# Designing a minibinder for a MmcQ/YjbR family protein

The target is a MmcQ/YjbR family DNA-binding protein from the Rhizobium/Agrobacterium group.

Target sequence: MRTEDLEKWAMSLPGAVESAHFGKRDFRVGKRIFMSLPEAGRAVVKFTPDQQKLFLETEPGVCAAVPGGWGAKGWTSVYFADAEEDIIGHVMETAWRNVAPKGLLKPAHQAE

Starting binder sequence: GREELIEELRKLYMIEYGEYPRGIKKMSDKELRKMIKELKRQFTIDEAESILEAPMAGEGEKKIPKEIKEELKEIIKEAKAQ

Predicted complex (target, then binder):
Amino acid sequence: MRTEDLEKWAMSLPGAVESAHFGKRDFRVGKRIFMSLPEAGRAVVKFTPDQQKLFLETEPGVCAAVPGGWGAKGWTSVYFADAEEDIIGHVMETAWRNVAPKGLLKPAHQAE
Amino acid sequence: GREELIEELRKLYMIEYGEYPRGIKKMSDKELRKMIKELKRQFTIDEAESILEAPMAGEGEKKIPKEIKEELKEIIKEAKAQ
Repeated sequence: MRTEDLEKWAMSLPGAVESAHFGKRDFRVGKRIFMSLPEAGRAVVKFTPDQQKLFLETEPGVCAAVPGGWGAKGWTSVYFADAEEDIIGHVMETAWRNVAPKGLLKPAHQAE
Repeated sequence: GREELIEELRKLYMIEYGEYPRGIKKMSDKELRKMIKELKRQFTIDEAESILEAPMAGEGEKKIPKEIKEELKEIIKEAKAQ
């Protein structure tokens, strides 16, 4: 999955906007960051610890905990270059849902 | 004073761009104050808090430097005082 494809996917999420901090690109909803791009081929998201555990178990070639105390809090690296688009879509939607204003959450999406 | 304006601009510029500004010594005090105001206008409480929570960059993610953390906290404090 190319960075351009990642961008298109992130921007398709309701209320998503692109910004930057410390010179690194990020994606936000409700003025809060749900994903950052600190370097080529690697995104960073914050999962709950339970969400992180599930992704690390099911997608170990794509998701890895950020080392140290960051990882223990749920900060997770996402290596998207060789990952399937639907896996990356689930990762992004999970992170987006964690910070999205309640008015943007889609009940019908959860039924699938 | 001017030295304080320069340090304030350096901190705000680092938060936005991840680097320190060039040519700052050639700027007038008026230009420094204008740029500081513009950079501060870009932050809401939610944006500053979100940045404070996140690691900075790279594998083995870095902590935000103490002086930059303090600047973000001051932005939040000033916004809440309004």

All structures and outcomes here are computed rather than measured, so every statement about binding is a prediction from a modelled interface.

## The first helix and the central loop

Y17S+D46E+E61A is predicted to weaken binding relative to the starting design, the first parent sequence. In the parent, binder D46 and E61 form salt bridges with target R32 and R42, while Y17 only grazes the target. The variant cannot be placed reliably, so the cost of lengthening one acid and removing the other remains unclear.

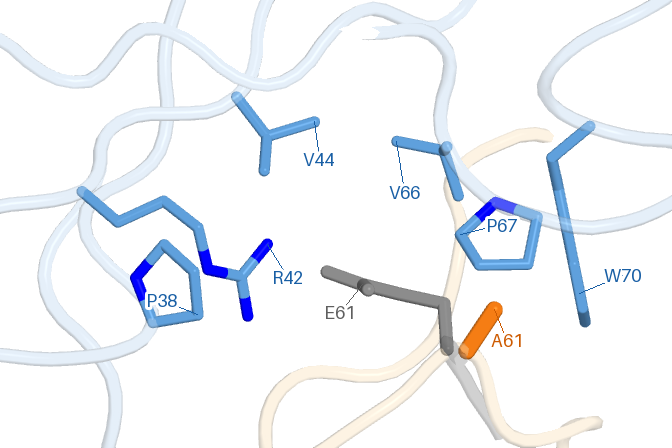
Binder replacement E61A near target R42, V66 and P67, with the old side chain gray, the new one orange and target residues blue. In every panel, a dashed line is a polar contact in that particular model; the text goes by what most predictions agree on, which may be fewer bonds.

With E16L+Y17M+E47Q, the modelled interface deteriorates sharply and no dependable binding mode emerges. Binder E16 in the parent bonds to target G23 through its backbone, which leucine could also do. Binder E47 forms a salt bridge with target R28, which neutral glutamine cannot, making the lost charge a plausible contributor.

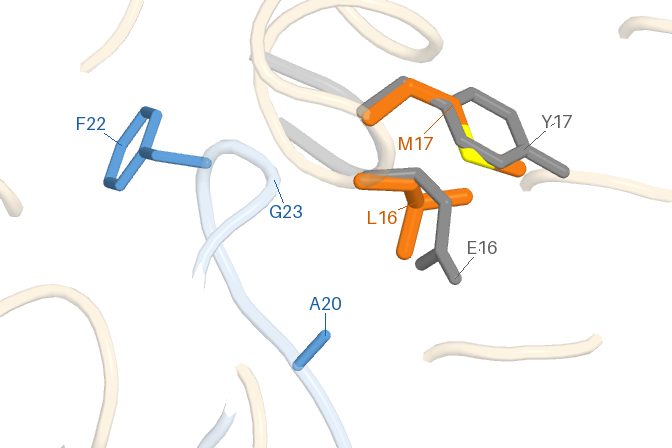
Binder replacements E16L+Y17M beside target A20, F22 and G23.

E16D+G58I+E61P underperforms in silico, and its position on the target is uncertain. Besides shortening binder E16, it removes the acid that pairs with target R42. Isoleucine and proline also restrict the backbone, which may hamper the binder loop where G58 lies close to target P38 and R42.

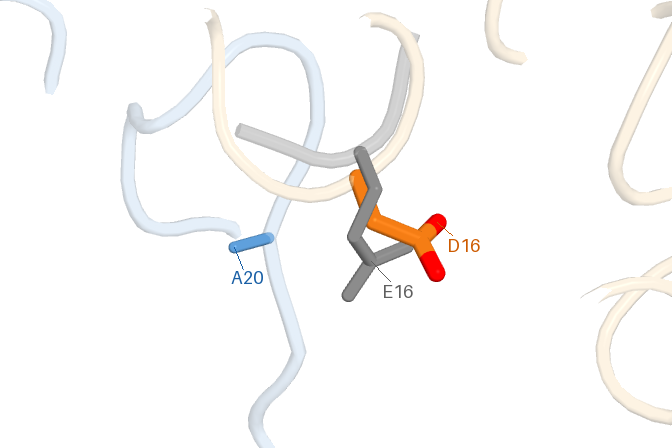
Binder replacement E16D near target A20.

## The second helix and its flanks

I51Y+A54G is expected to be a weaker binder. In the parent, binder I51 rests against target H21 and F22, and A54 against target W75. The variant has no trustworthy placement, but tyrosine may crowd the first site while glycine withdraws a methyl group from the second.

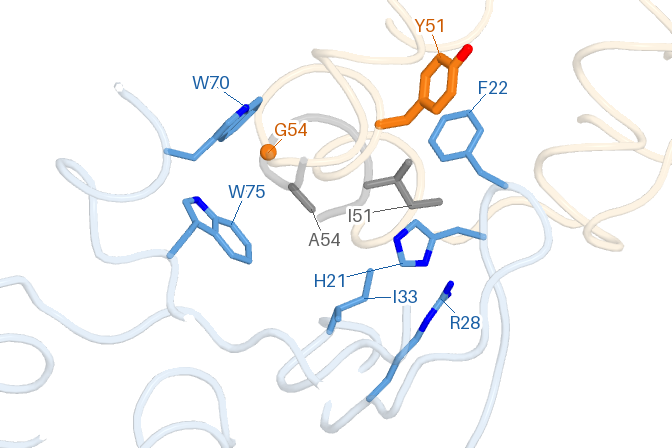
Binder replacements I51Y+A54G, overlaid on the parent's pose, near target H21, F22 and W75.

E47Y+E49A+K63E is predicted to diminish binding greatly. It removes the binder acids that pair with target R28 and R32, and reverses the charge of binder K63, which only brushes target W70. The model cannot settle on a complex, though poorer charge matching with the arginines is a reasonable explanation.

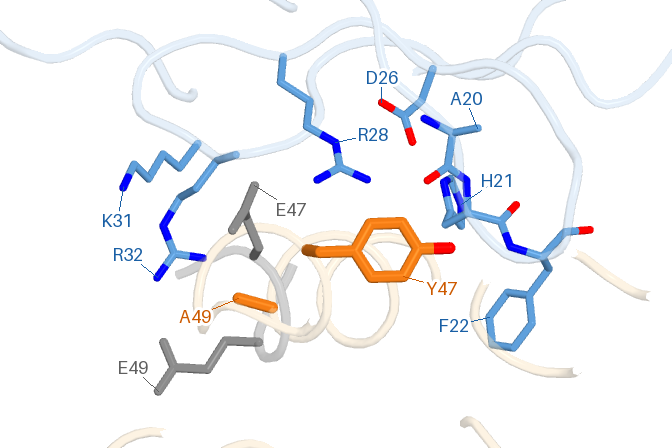
Binder replacements E47Y+E49A, overlaid on the parent's pose, near target R28, K31 and R32.

F43N+A57G is predicted to strengthen binding greatly and becomes the parent sequence. Binder F43 has no steady target contact, whereas N43 lies against target K31. Binder A57 touches target K24, while G57 sits loosely near target P38 and R42.

The binder also shifts. Its I15 leaves target F22 for G30 and K31, and the backbone hydrogen bonds from its I15 and E16 to target F22 and G23 give way to one between binder Y17 and target G103. A smaller polar residue and a more flexible loop may allow this arrangement, but neither replacement can be credited alone.

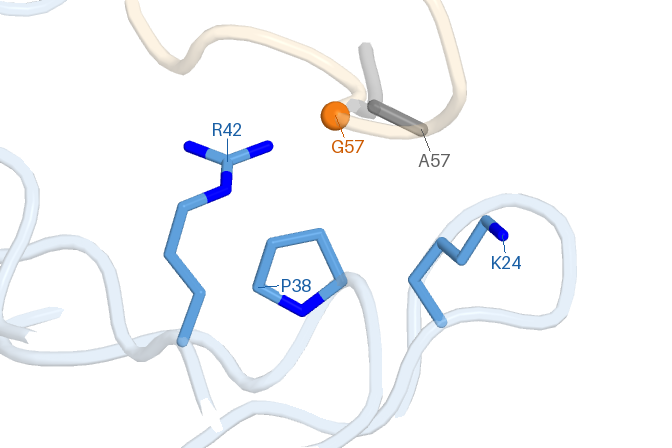
Binder replacement A57G near target K24, P38 and R42.

## Contacts around target R32, I33 and W75

E16R+S50E underperforms by a wide margin in silico. Binder position 16 only skims target P101 before and after. Binder E50 keeps serine's contact with target R32 and its hydrogen bond to the I33 backbone, and now also presses against I33. Binder E47 gains a salt bridge with target K31, but binder D46 loses hold of R32, suggesting that the longer acid disturbs its neighbours.

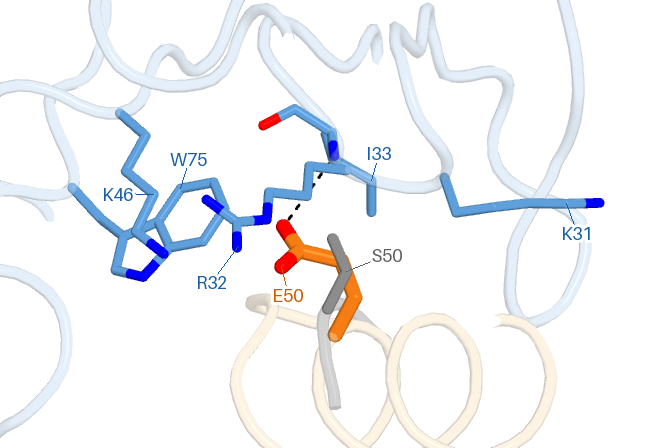
Binder replacement S50E near target K31, R32 and I33.

The modelled interface also deteriorates severely with G18S+S50E+M56Y, for which no reliable complex is found. Alongside the larger residue at binder position 50, a rigid ring replaces the flexible M56 that lies against target F22. Binder G18, at the edge of target P101, G103 and L104, gains a side chain. Any of these could spoil the fit.

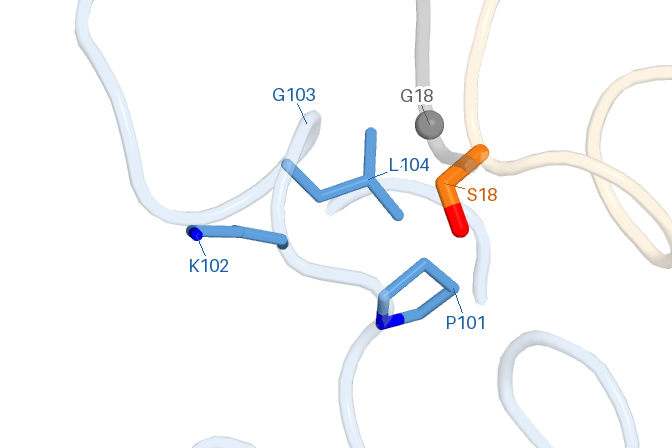
Binder replacement G18S near target P101, G103 and L104.

S50G+G57N is expected to be a much weaker binder. Binder G50 loses the hydrogen bond to the target I33 backbone and hardly reaches R32; glycine also tends to destabilize helices. Binder N57 gains a backbone hydrogen bond to target R42, but binder E61 loses target R42 and V66, and binder E53 loses its salt bridge with target K46. Shrinking position 50 seems no more helpful than enlarging it, although N57 may share the blame.

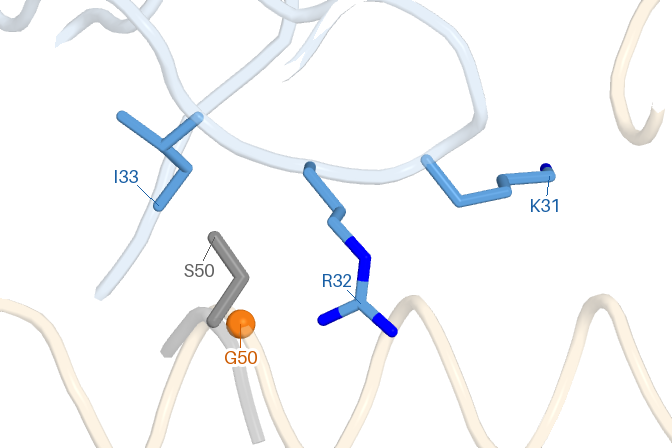
Binder replacement S50G beside target K31, R32 and I33.

S50W+P55V+G58W is predicted to weaken binding substantially. Tryptophans replace binder S50, close against target R32 and I33, and binder G58, near target P38 and R42. Valine replaces the binder proline that rests on target W70 and W75. Crowding and a reshaped loop are plausible causes, but the placement is too uncertain to tell.

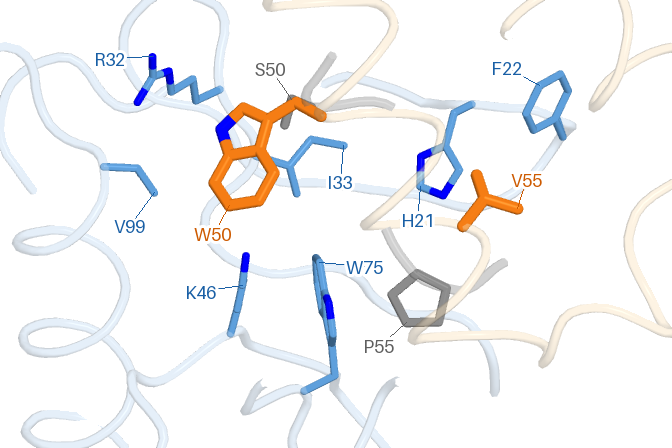
Binder replacements S50W+P55V near target R32, I33 and W75.

With E53F+P55L+M56Y, the modelled interface deteriorates markedly and the binding mode is unresolved. In the parent, binder E53 pairs with target K46 and makes backbone hydrogen bonds to target W70 and W75, while binder P55 and M56 meet the target's aromatic rings. Added hydrophobic bulk apparently does not substitute for that fit.

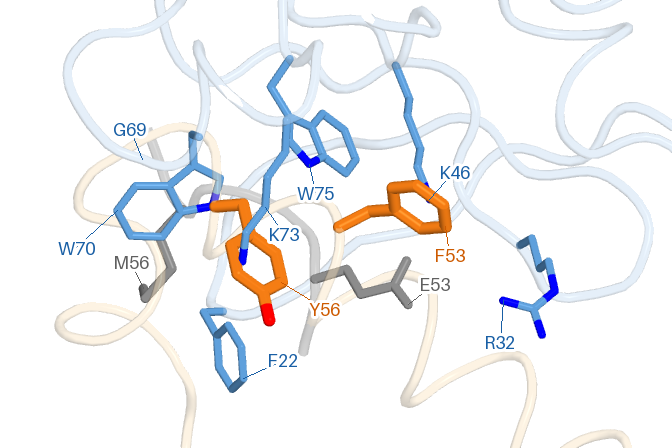
Binder replacements E53F+M56Y, overlaid on the parent's pose, near target F22, K46, W70 and W75.

## Contacts with target R28, F22 and W75

E47I+I68A underperforms in silico. Binder position 47 trades its salt bridge with target R28 for nonpolar contact with target K31. Binder A68 still touches target F22, though with less surface than isoleucine offers. Binder P55 picks up a contact with target V44, which seemingly does not make up for these changes.

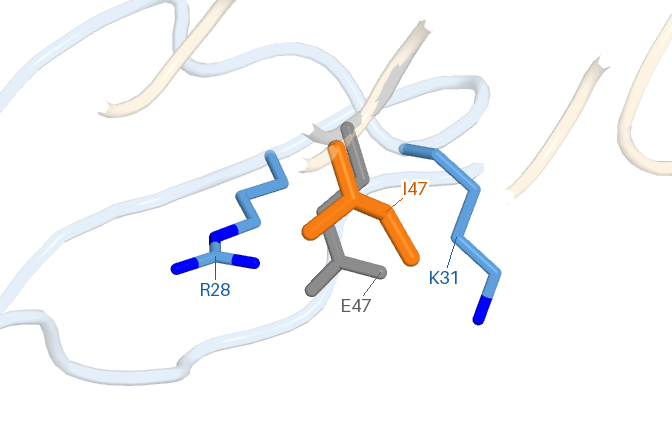
Binder replacement E47I near target R28 and K31.

S50E+A54H is predicted to diminish binding sharply. Both binder positions keep their contacts, E50 with target R32 and the I33 backbone and H54 with target W75, and both now lean on target I33. The contacts alone do not explain the outcome; crowding or the burial of polar groups may be responsible.

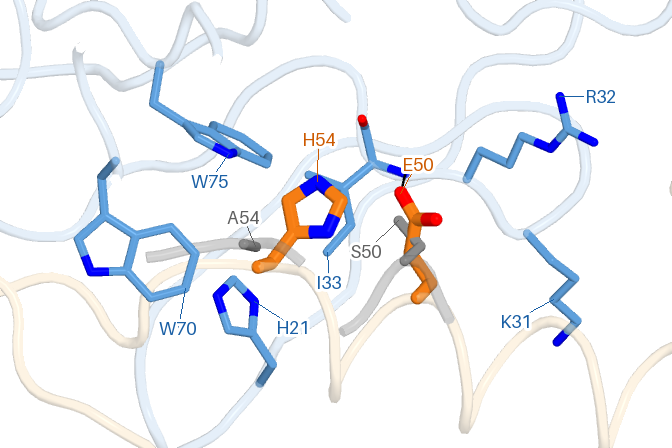
Binder replacements S50E+A54H near target R32, I33 and W75.

## The interface rim and the second helix

M14F+D46N+E59N is predicted to boost binding and is carried forward as the parent sequence. Binder M14 and E59 have no steady target contacts, whereas F14 lies against target L104, and N59 hydrogen-bonds to target R42 and touches P67. Binder N46 stays against target R32, with a hydrogen bond in place of the salt bridge.

Binder E61 loses target R42 and V66, so those contacts appear dispensable here. The new hydrophobic and polar contacts may account for the gain, but their separate contributions are unknown.

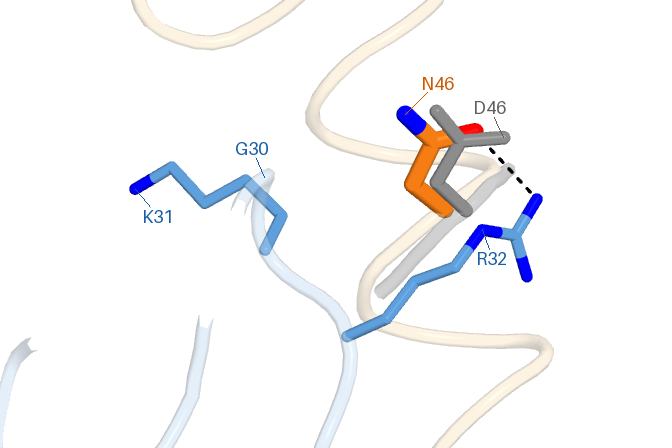
Binder replacement D46N near target G30, K31 and R32.

Y17R+E47K+L52F is expected to be a far weaker binder and cannot be positioned with confidence. In the parent, binder Y17 bonds to target G103 through its backbone, and L52 has no steady contact. Lysine at binder position 47 gives up the salt bridge with target R28 and may repel that arginine instead.

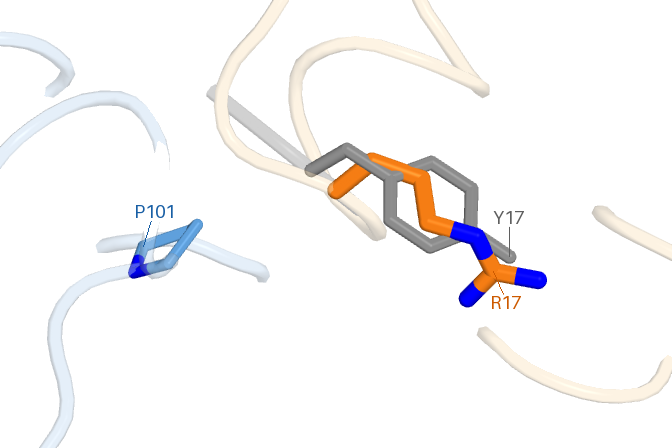
Binder replacement Y17R, overlaid on the parent's pose, near target P101.

G18N+S50V+E53D underperforms heavily in silico, again without a dependable complex. Binder G18 only borders target P101, G103 and L104, and E53 now just grazes target W70 and W75. Valine at binder position 50 lacks a hydroxyl for bonding to the target I33 backbone, a possible contributor that the accompanying replacements obscure.

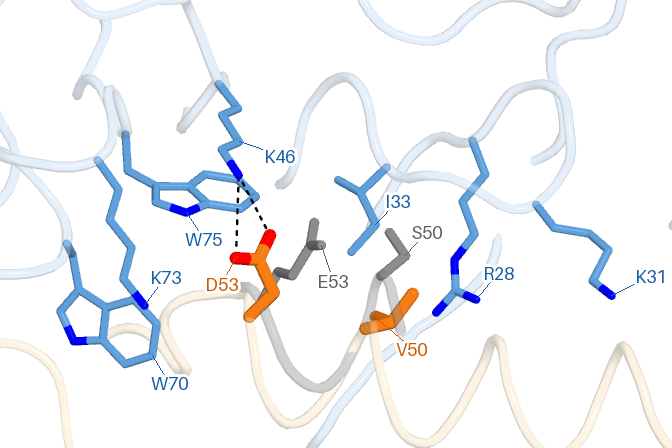
Binder replacements S50V+E53D near target I33, K46, W70 and W75.

## The resulting design

The best design overall carries M14F+F43N+D46N+A57G+E59N. It is modelled with confidence and predicted to bind much more strongly than the starting design.

Final binder sequence: GREELIEELRKLYFIEYGEYPRGIKKMSDKELRKMIKELKRQNTINEAESILEAPMGGNGEKKIPKEIKEELKEIIKEAKAQ

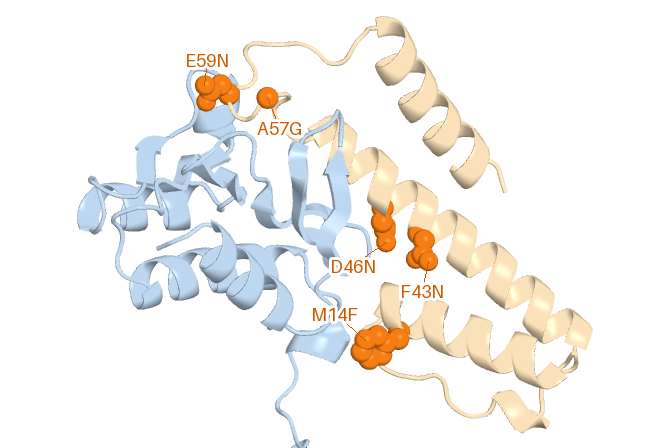
The final complex, with the target pale blue, the binder pale orange and side chains that differ from the start shown as orange spheres.

## What this target wants from a binder

The predictions favor acidic and polar side chains facing the target's basic residues. Binder E47 pairs with target R28, E49 with R32 and E19 with K106. Neutral asparagines also suit this surface, with binder N43 against target K31, N46 bonding to R32 and N59 to R42. At binder position 50 they favor serine, small enough to sit against target R32 while bonding to the I33 backbone.

The target's aromatic residues are met by nonpolar side chains of modest size: binder I51, M56, I64 and I68 around target F22, A54 against W75, and P55 against W70 and W75. On the first helix, binder F14 covers target L104, I15 lies along G30 and K31, and the Y17 backbone bonds to G103. Glycine at binder position 57 accompanies the preferred arrangement.

The predictions disfavor replacing binder S50, removing or reversing the charge of E47, and adding bulk across binder positions 53 to 58. Because every variant combines replacements, these are inferred preferences, best supported at positions 47 and 50, where every variant that changes the residue underperforms in silico.